A nanobody against Dietzia integration host factor

The surface this nanobody covers on integration host factor from Dietzia combines short loops with the helices beside them. It offers exposed backbone, a patch of aliphatic side chains and an acidic edge. The structures are all computed, and each verdict rests on a prediction about the interface, with no affinity measured.

Target: MSLPTLTPEQRAQALEKAAQARQLRAKLKEDIAAGKVTLPALMDDEFGPYADTPEIVNKTKVVQLLQAVKGIGTVKAETLMAQCNIAENRRLGGLGRDQRRRLTQALAEVTG

Starting nanobody: EVQLVESGGGLVQAGGSLRLSCVASGIPVKTAILAWYRQPPGNERDWVATIWAKMTGYADSVKGRFTVSRDNAKNTLYLQMNSLEPEDTATYYCWDHKSKIWGQGTLVTVSS

In silico complex, binder last:
């Protein structure tokens, strides 16, 4: 074994980091539900309060971000993704420019 | 070139109402992601409300008292503020997400 195993303190730090990531992702979804953070802004790589933790935003599944929007449940989120040719498990950071544009346009039409 | 010009601020008694306007040029408010922020004296800018398409979002501190709206024909964003409290005293700014342009601000002072 050429590398030492994690110490108890290192394991505790990794667990704390994971808990912080979960808290940030939950807060992101709350901010989307409130309207403080918008999906069009996120698709423009404008993460607002989350600018210092871009991996939290980019690693979130698109379906979860859509479902955080008030009035968009599971069926609407999946329908929007299919209309924009976005795979079911796609993460935000993996969206192409055309997918981002189409999804932004589709979201503007759903609201109302 | 995007320009945002706020107006409608002033001195008002607690419990009163005030309507702020933000006249936009260079962008269509119909489709823009627009927000109101406020900066209390000696503090940082705080998010107040966002409007995008037909969706609106509000900070918890203003829900039920403030209403964001727009008039597409006048290319103007509004903030109707009811039941004003001294804690609402701030300079209010409108903001366009895409251009990242702020307005110049309009001061609202709520006296007890």

Numbering is sequential along each chain. Substituted positions belong to the nanobody, and the residues they contact to the target. At the outset, CDR1 touches the target's P40, CDR2 spans from A34 to the C terminus, CDR3 meets A41 and E46, and the framework rests on G35 and K36. Each mutant is made from the current lead and compared with it.

W52F shrinks a CDR2 tryptophan that lies against the target's P40, L107 and A108. It is predicted to be deleterious. The model finds no convincing placement for the mutant, perhaps because a single ring cannot cover as much of this hydrophobic patch as the indole.

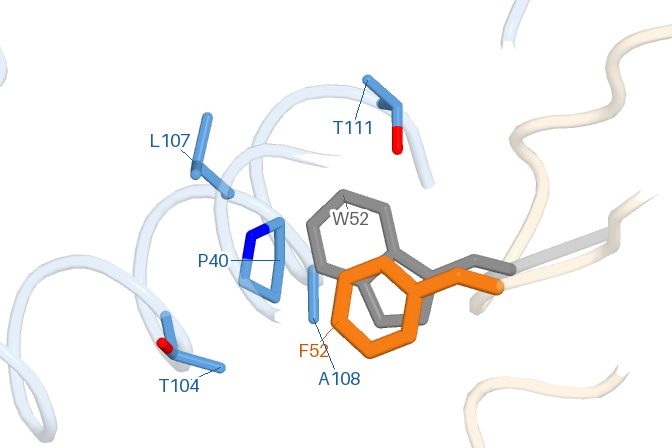
W52F near target P40, L107 and A108, with the old side chain gray, the new one orange and target residues blue. Only one of the repeated predictions is pictured each time, with dashes for its possible hydrogen bonds; the description keeps to bonds found in a majority of the models.

Y58R replaces a CDR2 tyrosine whose backbone hydrogen-bonds to that of target A34. The modelled interaction gets weaker, and the binding mode becomes uncertain. Arginine could make the same backbone bond, so the contacts do not explain the loss.

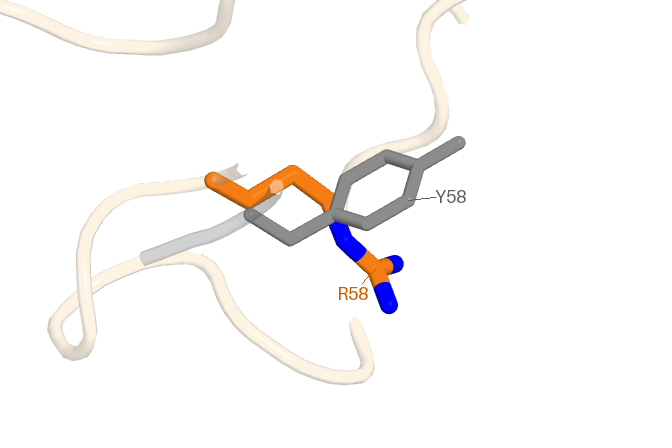
Y58R, with no target residue close enough to be drawn.

Also in CDR2, M55F exchanges a methionine that touches V69 and T111. The substitution is predicted to be beneficial, and this mutant becomes the current lead. The phenylalanine keeps V69 and trades T111 for I72 and V110. A broad, rigid ring probably suits this aliphatic cluster better than a flexible chain.

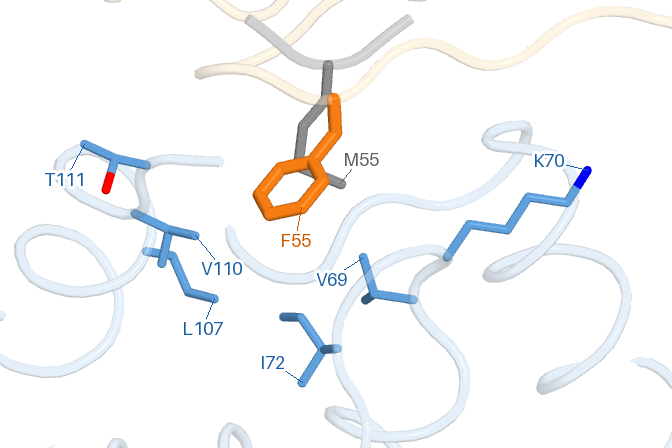
M55F among target V69, I72, V110 and T111.

G57I adds a side chain where a CDR2 glycine only grazes A34 and G35. The modelled interaction gets much weaker, with no reliable docking. There may be no room for a side chain this close to the target's backbone.

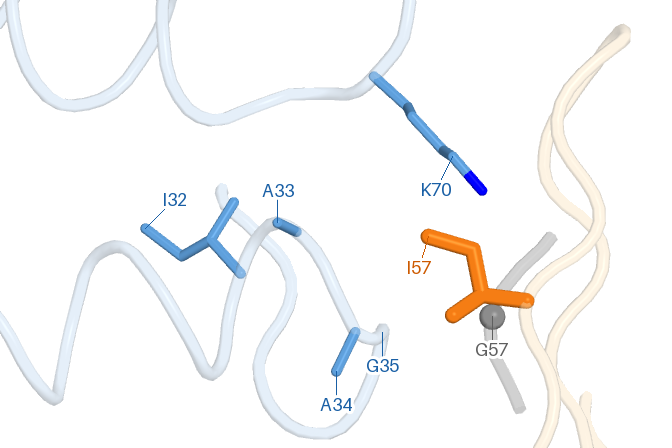
G57I beside target A33, A34 and G35.

G57D puts a smaller, charged residue at the same spot by A34 and G35. The prediction is strongly deleterious, again without a trustworthy pose. With both a hydrophobic and an acidic residue disfavored, crowding seems a likelier cause than polarity.

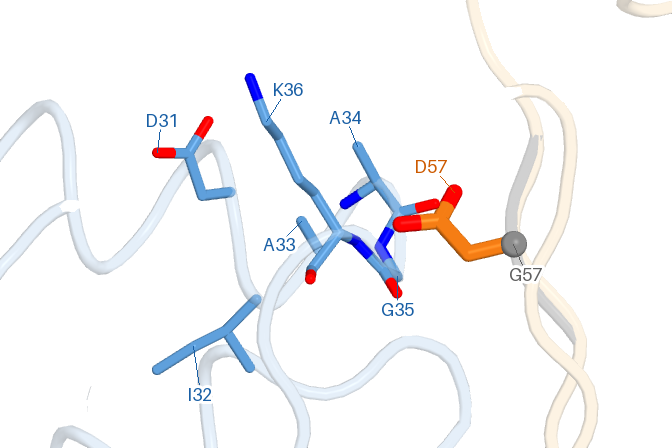
G57D laid onto the earlier design's pose, near target A34, G35 and K36.

F55P swaps the ring lying on V69, I72 and V110 for proline. This is predicted to be highly deleterious, and the nanobody's position is left undefined. Proline has little reach toward the cluster and may also distort CDR2.

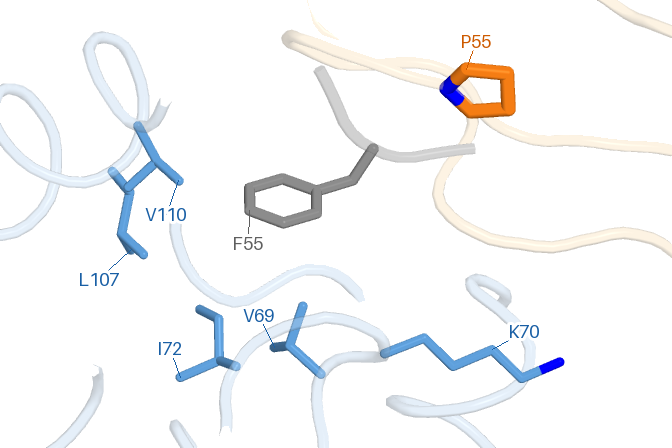
F55P laid onto the earlier design's pose, with target V69, I72 and V110.

K54R alters the neighboring CDR2 lysine, which rests on the C-terminal V110, T111 and G112. The predicted effect is neutral, so the lysine stays. Arginine hydrogen-bonds to the V110 backbone and still touches V110 and T111, but leaves G112. Either long, basic side chain apparently serves here.

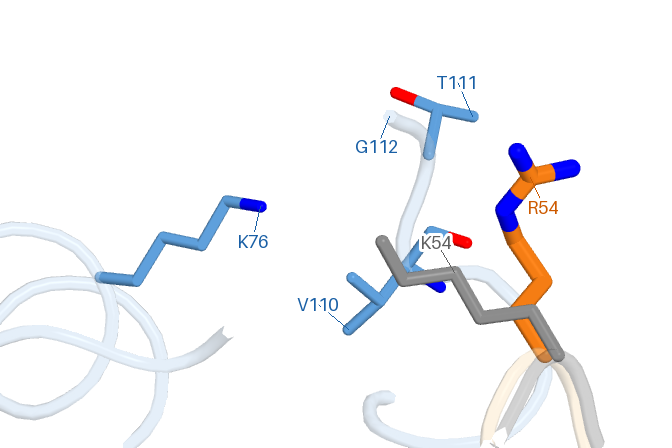
K54R with target K76, V110, T111 and G112.

G57T places a small polar residue at the glycine that skims A34 and G35. The modelled interaction weakens sharply, and no dependable complex emerges. Three chemically different replacements now agree, suggesting that the site needs glycine's tiny size or its backbone freedom.

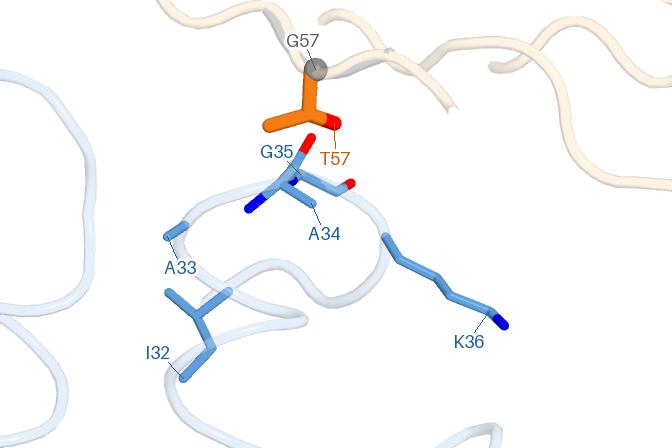
G57T laid onto the earlier design's pose, near target A34, G35 and K36.

F55I offers V69, I72 and V110 an aliphatic partner in place of the ring. A strongly deleterious effect is predicted, and the model cannot settle on a pose. Hydrophobicity alone seems insufficient, as isoleucine branches near the backbone and reaches less far than phenylalanine or methionine.

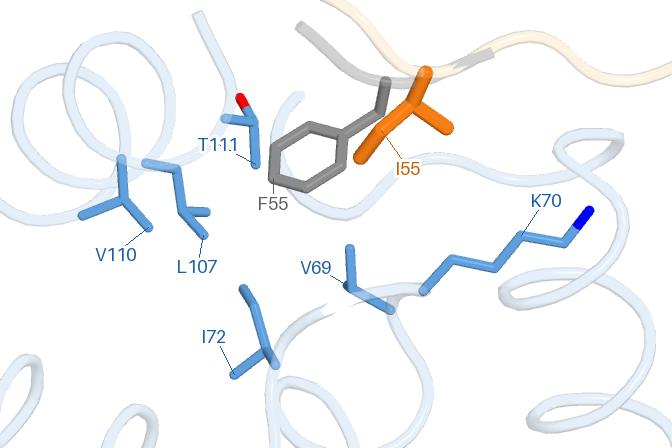
F55I facing target V69, I72 and V110.

F55V replaces the same ring on V69, I72 and V110 with valine. The modelled interaction is far weaker and its geometry unresolved. That fits the idea that short side chains leave the cluster uncovered.

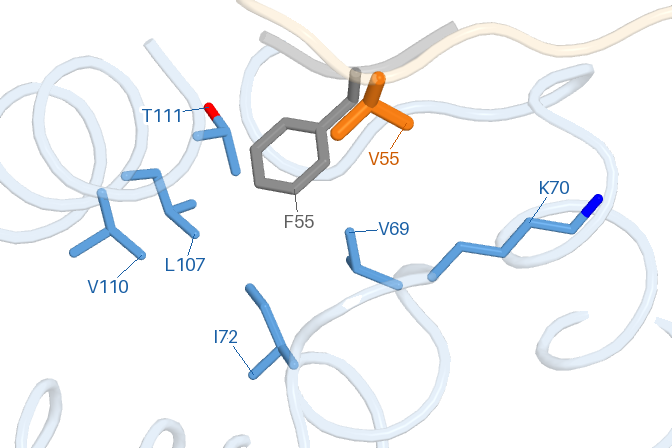
F55V facing target V69, I72 and V110.

In CDR1, I33D puts a carboxylate where isoleucine touches only P40. It is predicted to be strongly beneficial, and the mutant takes over as the current lead, carrying I33D+M55F. The aspartate retains P40, adds contact with T38 and hydrogen-bonds to it, although the nanobody's F55 slips off V110. The threonine hydroxyl is a natural partner for a carboxylate, and this bond plausibly fixes CDR1 at the edge of the hydrophobic patch.

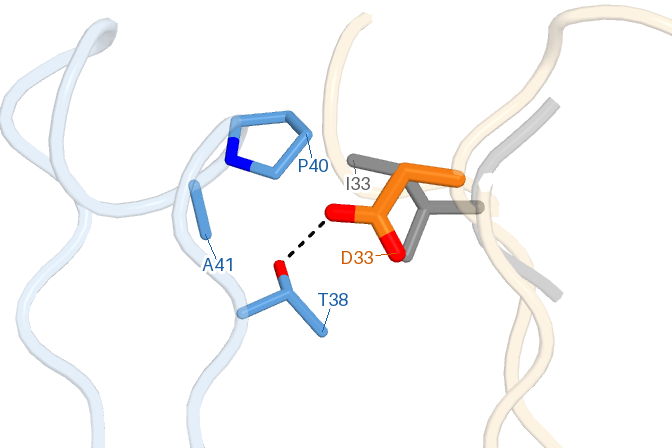
I33D beside target T38, P40 and A41.

W52V cuts back the tryptophan, which in this lead contacts T38, L39, P40, V69 and L107. The modelled interaction gets much weaker, and no credible pose remains. The indole bridges three separate stretches of the target chain, which valine is presumably far too small to do.

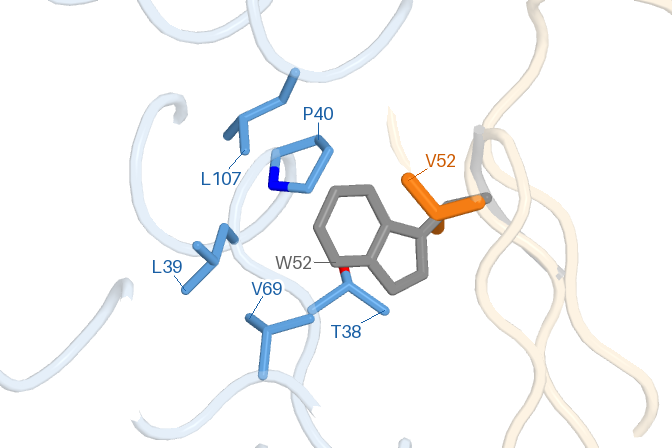
W52V laid onto the earlier design's pose, with target T38, L39, P40, V69 and L107.

F55I comes up again, now with the nanobody's D33 present and the ring resting on V69 and I72. The substitution is predicted to be deleterious, though less severely than before. This time the complex keeps a defined pose, with isoleucine touching only T111. The aspartate may help hold the nanobody in place without making up for the lost hydrophobic contacts.

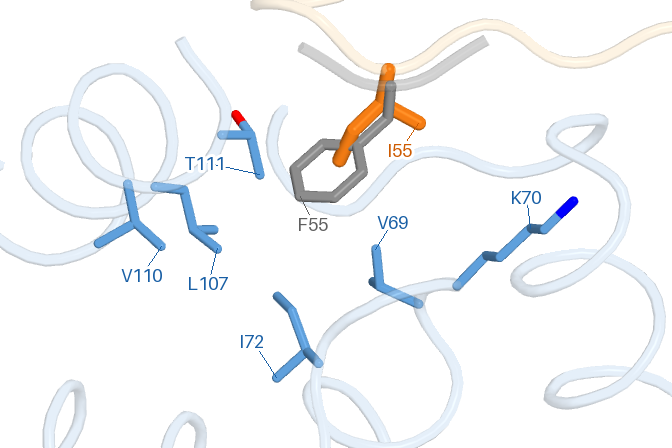
F55I with target V69, I72 and T111.

In CDR3, K100R replaces a lysine that lies against E46 and forms a salt bridge with it. The modelled interaction gets stronger, making I33D+M55F+K100R the current lead. Arginine still touches E46, but exchanges the salt bridge for hydrogen bonds to the backbone of D44 and D45. Meanwhile the nanobody's H97 gains a hydrogen bond to E46, and its W47 reaches target A34. With several donors, the guanidinium probably engages this acidic turn more fully than a single amine can.

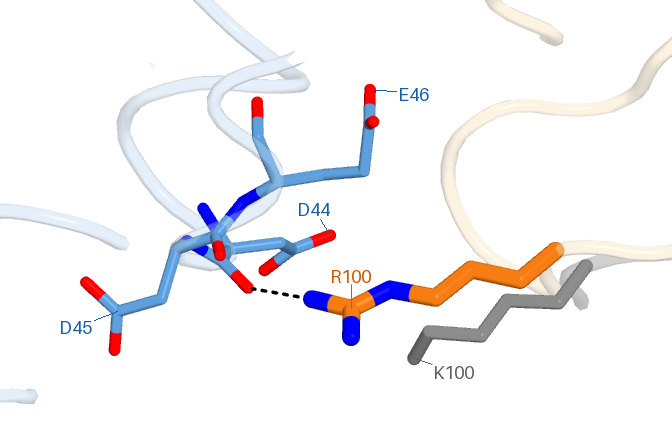
K100R against target D44, D45 and E46.

K98H changes a nearby CDR3 lysine that only brushes D44. It is predicted to be neutral and is not carried forward. Histidine does hydrogen-bond to D44, but at the rim such a bond may be worth no more than the positive charge given up.

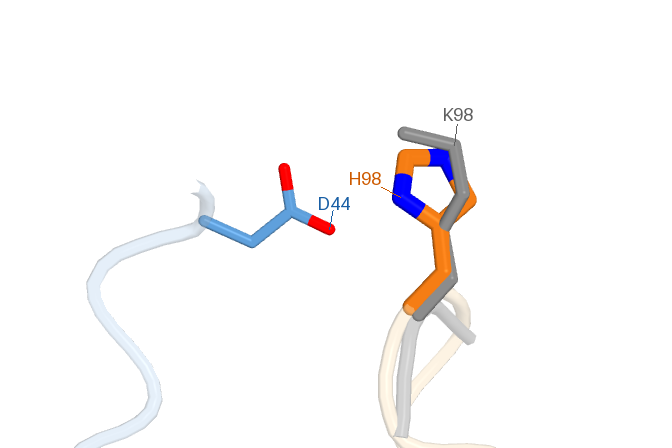
K98H next to target D44.

Y58S trims the CDR2 tyrosine, which by now makes only glancing contact with A34. The modelled interaction is essentially unchanged, and the lead keeps its tyrosine. Serine restores the backbone hydrogen bond with A34, while the nanobody's R100 loses its bond to D45. The aromatic ring looks dispensable, so the earlier arginine result may reflect that residue's charge or length.

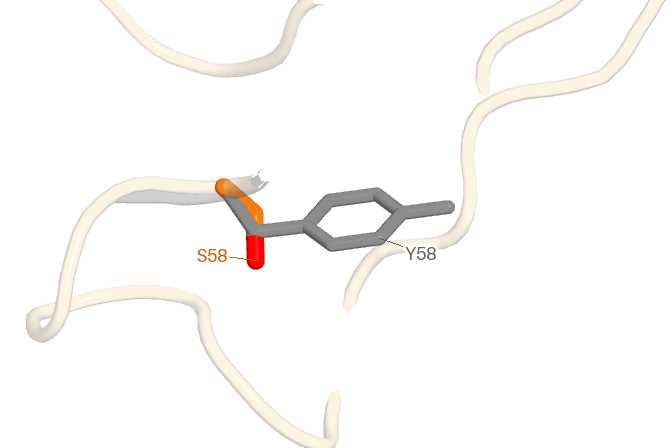
Y58S, with no target residue near enough to be drawn.

D33I returns isoleucine to the CDR1 position where aspartate touches T38 and P40 and hydrogen-bonds to T38. The change is predicted to be strongly deleterious. Isoleucine contacts P40 and A41 but abandons T38, and the nanobody's W52 loses L39 and V69. In CDR3, H97 keeps only a packing contact with E46, while R100 gains a salt bridge to it. These shifts suggest that the aspartate helps seat the whole interface.

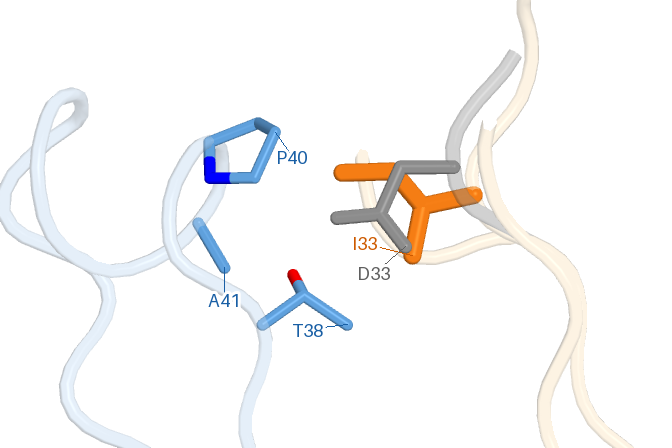
D33I beside target T38, P40 and A41.

The best design overall is I33D+M55F+K100R. Its interface is modelled with confidence and predicted to be far stronger than the starting one.

Final nanobody: EVQLVESGGGLVQAGGSLRLSCVASGIPVKTADLAWYRQPPGNERDWVATIWAKFTGYADSVKGRFTVSRDNAKNTLYLQMNSLEPEDTATYYCWDHKSRIWGQGTLVTVSS

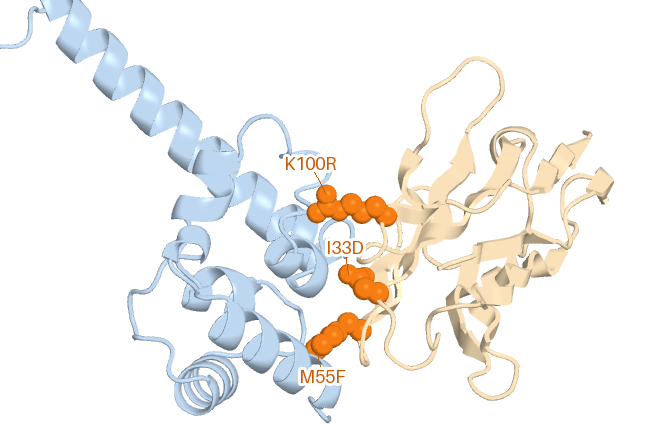
The final complex, with the target pale blue, the nanobody pale orange and side chains that differ from the start as orange spheres.

On this target, the predictions favor two aromatic anchors in CDR2 with polar contacts alongside. Nanobody position 52 does best as tryptophan, spread over the target's L39, P40, V69 and L107, and position 55 as phenylalanine, against V69, I72 and V110. Aspartate at nanobody position 33, hydrogen-bonded to target T38, brings the largest predicted gain. Arginine at 100 suits the target's acidic turn from D44 to E46, with the nanobody's H97 beside it. The nanobody's W47 and T50 lie along the target loop around G35, though neither is varied here.

The models tolerate lysine or arginine at nanobody position 54, tyrosine or serine at 58, and lysine or histidine at 98, where extra hydrogen bonds bring no predicted benefit. They disfavor smaller residues at 52, proline or beta-branched residues at 55, isoleucine at 33, arginine at 58, and every replacement tried for the glycine at 57.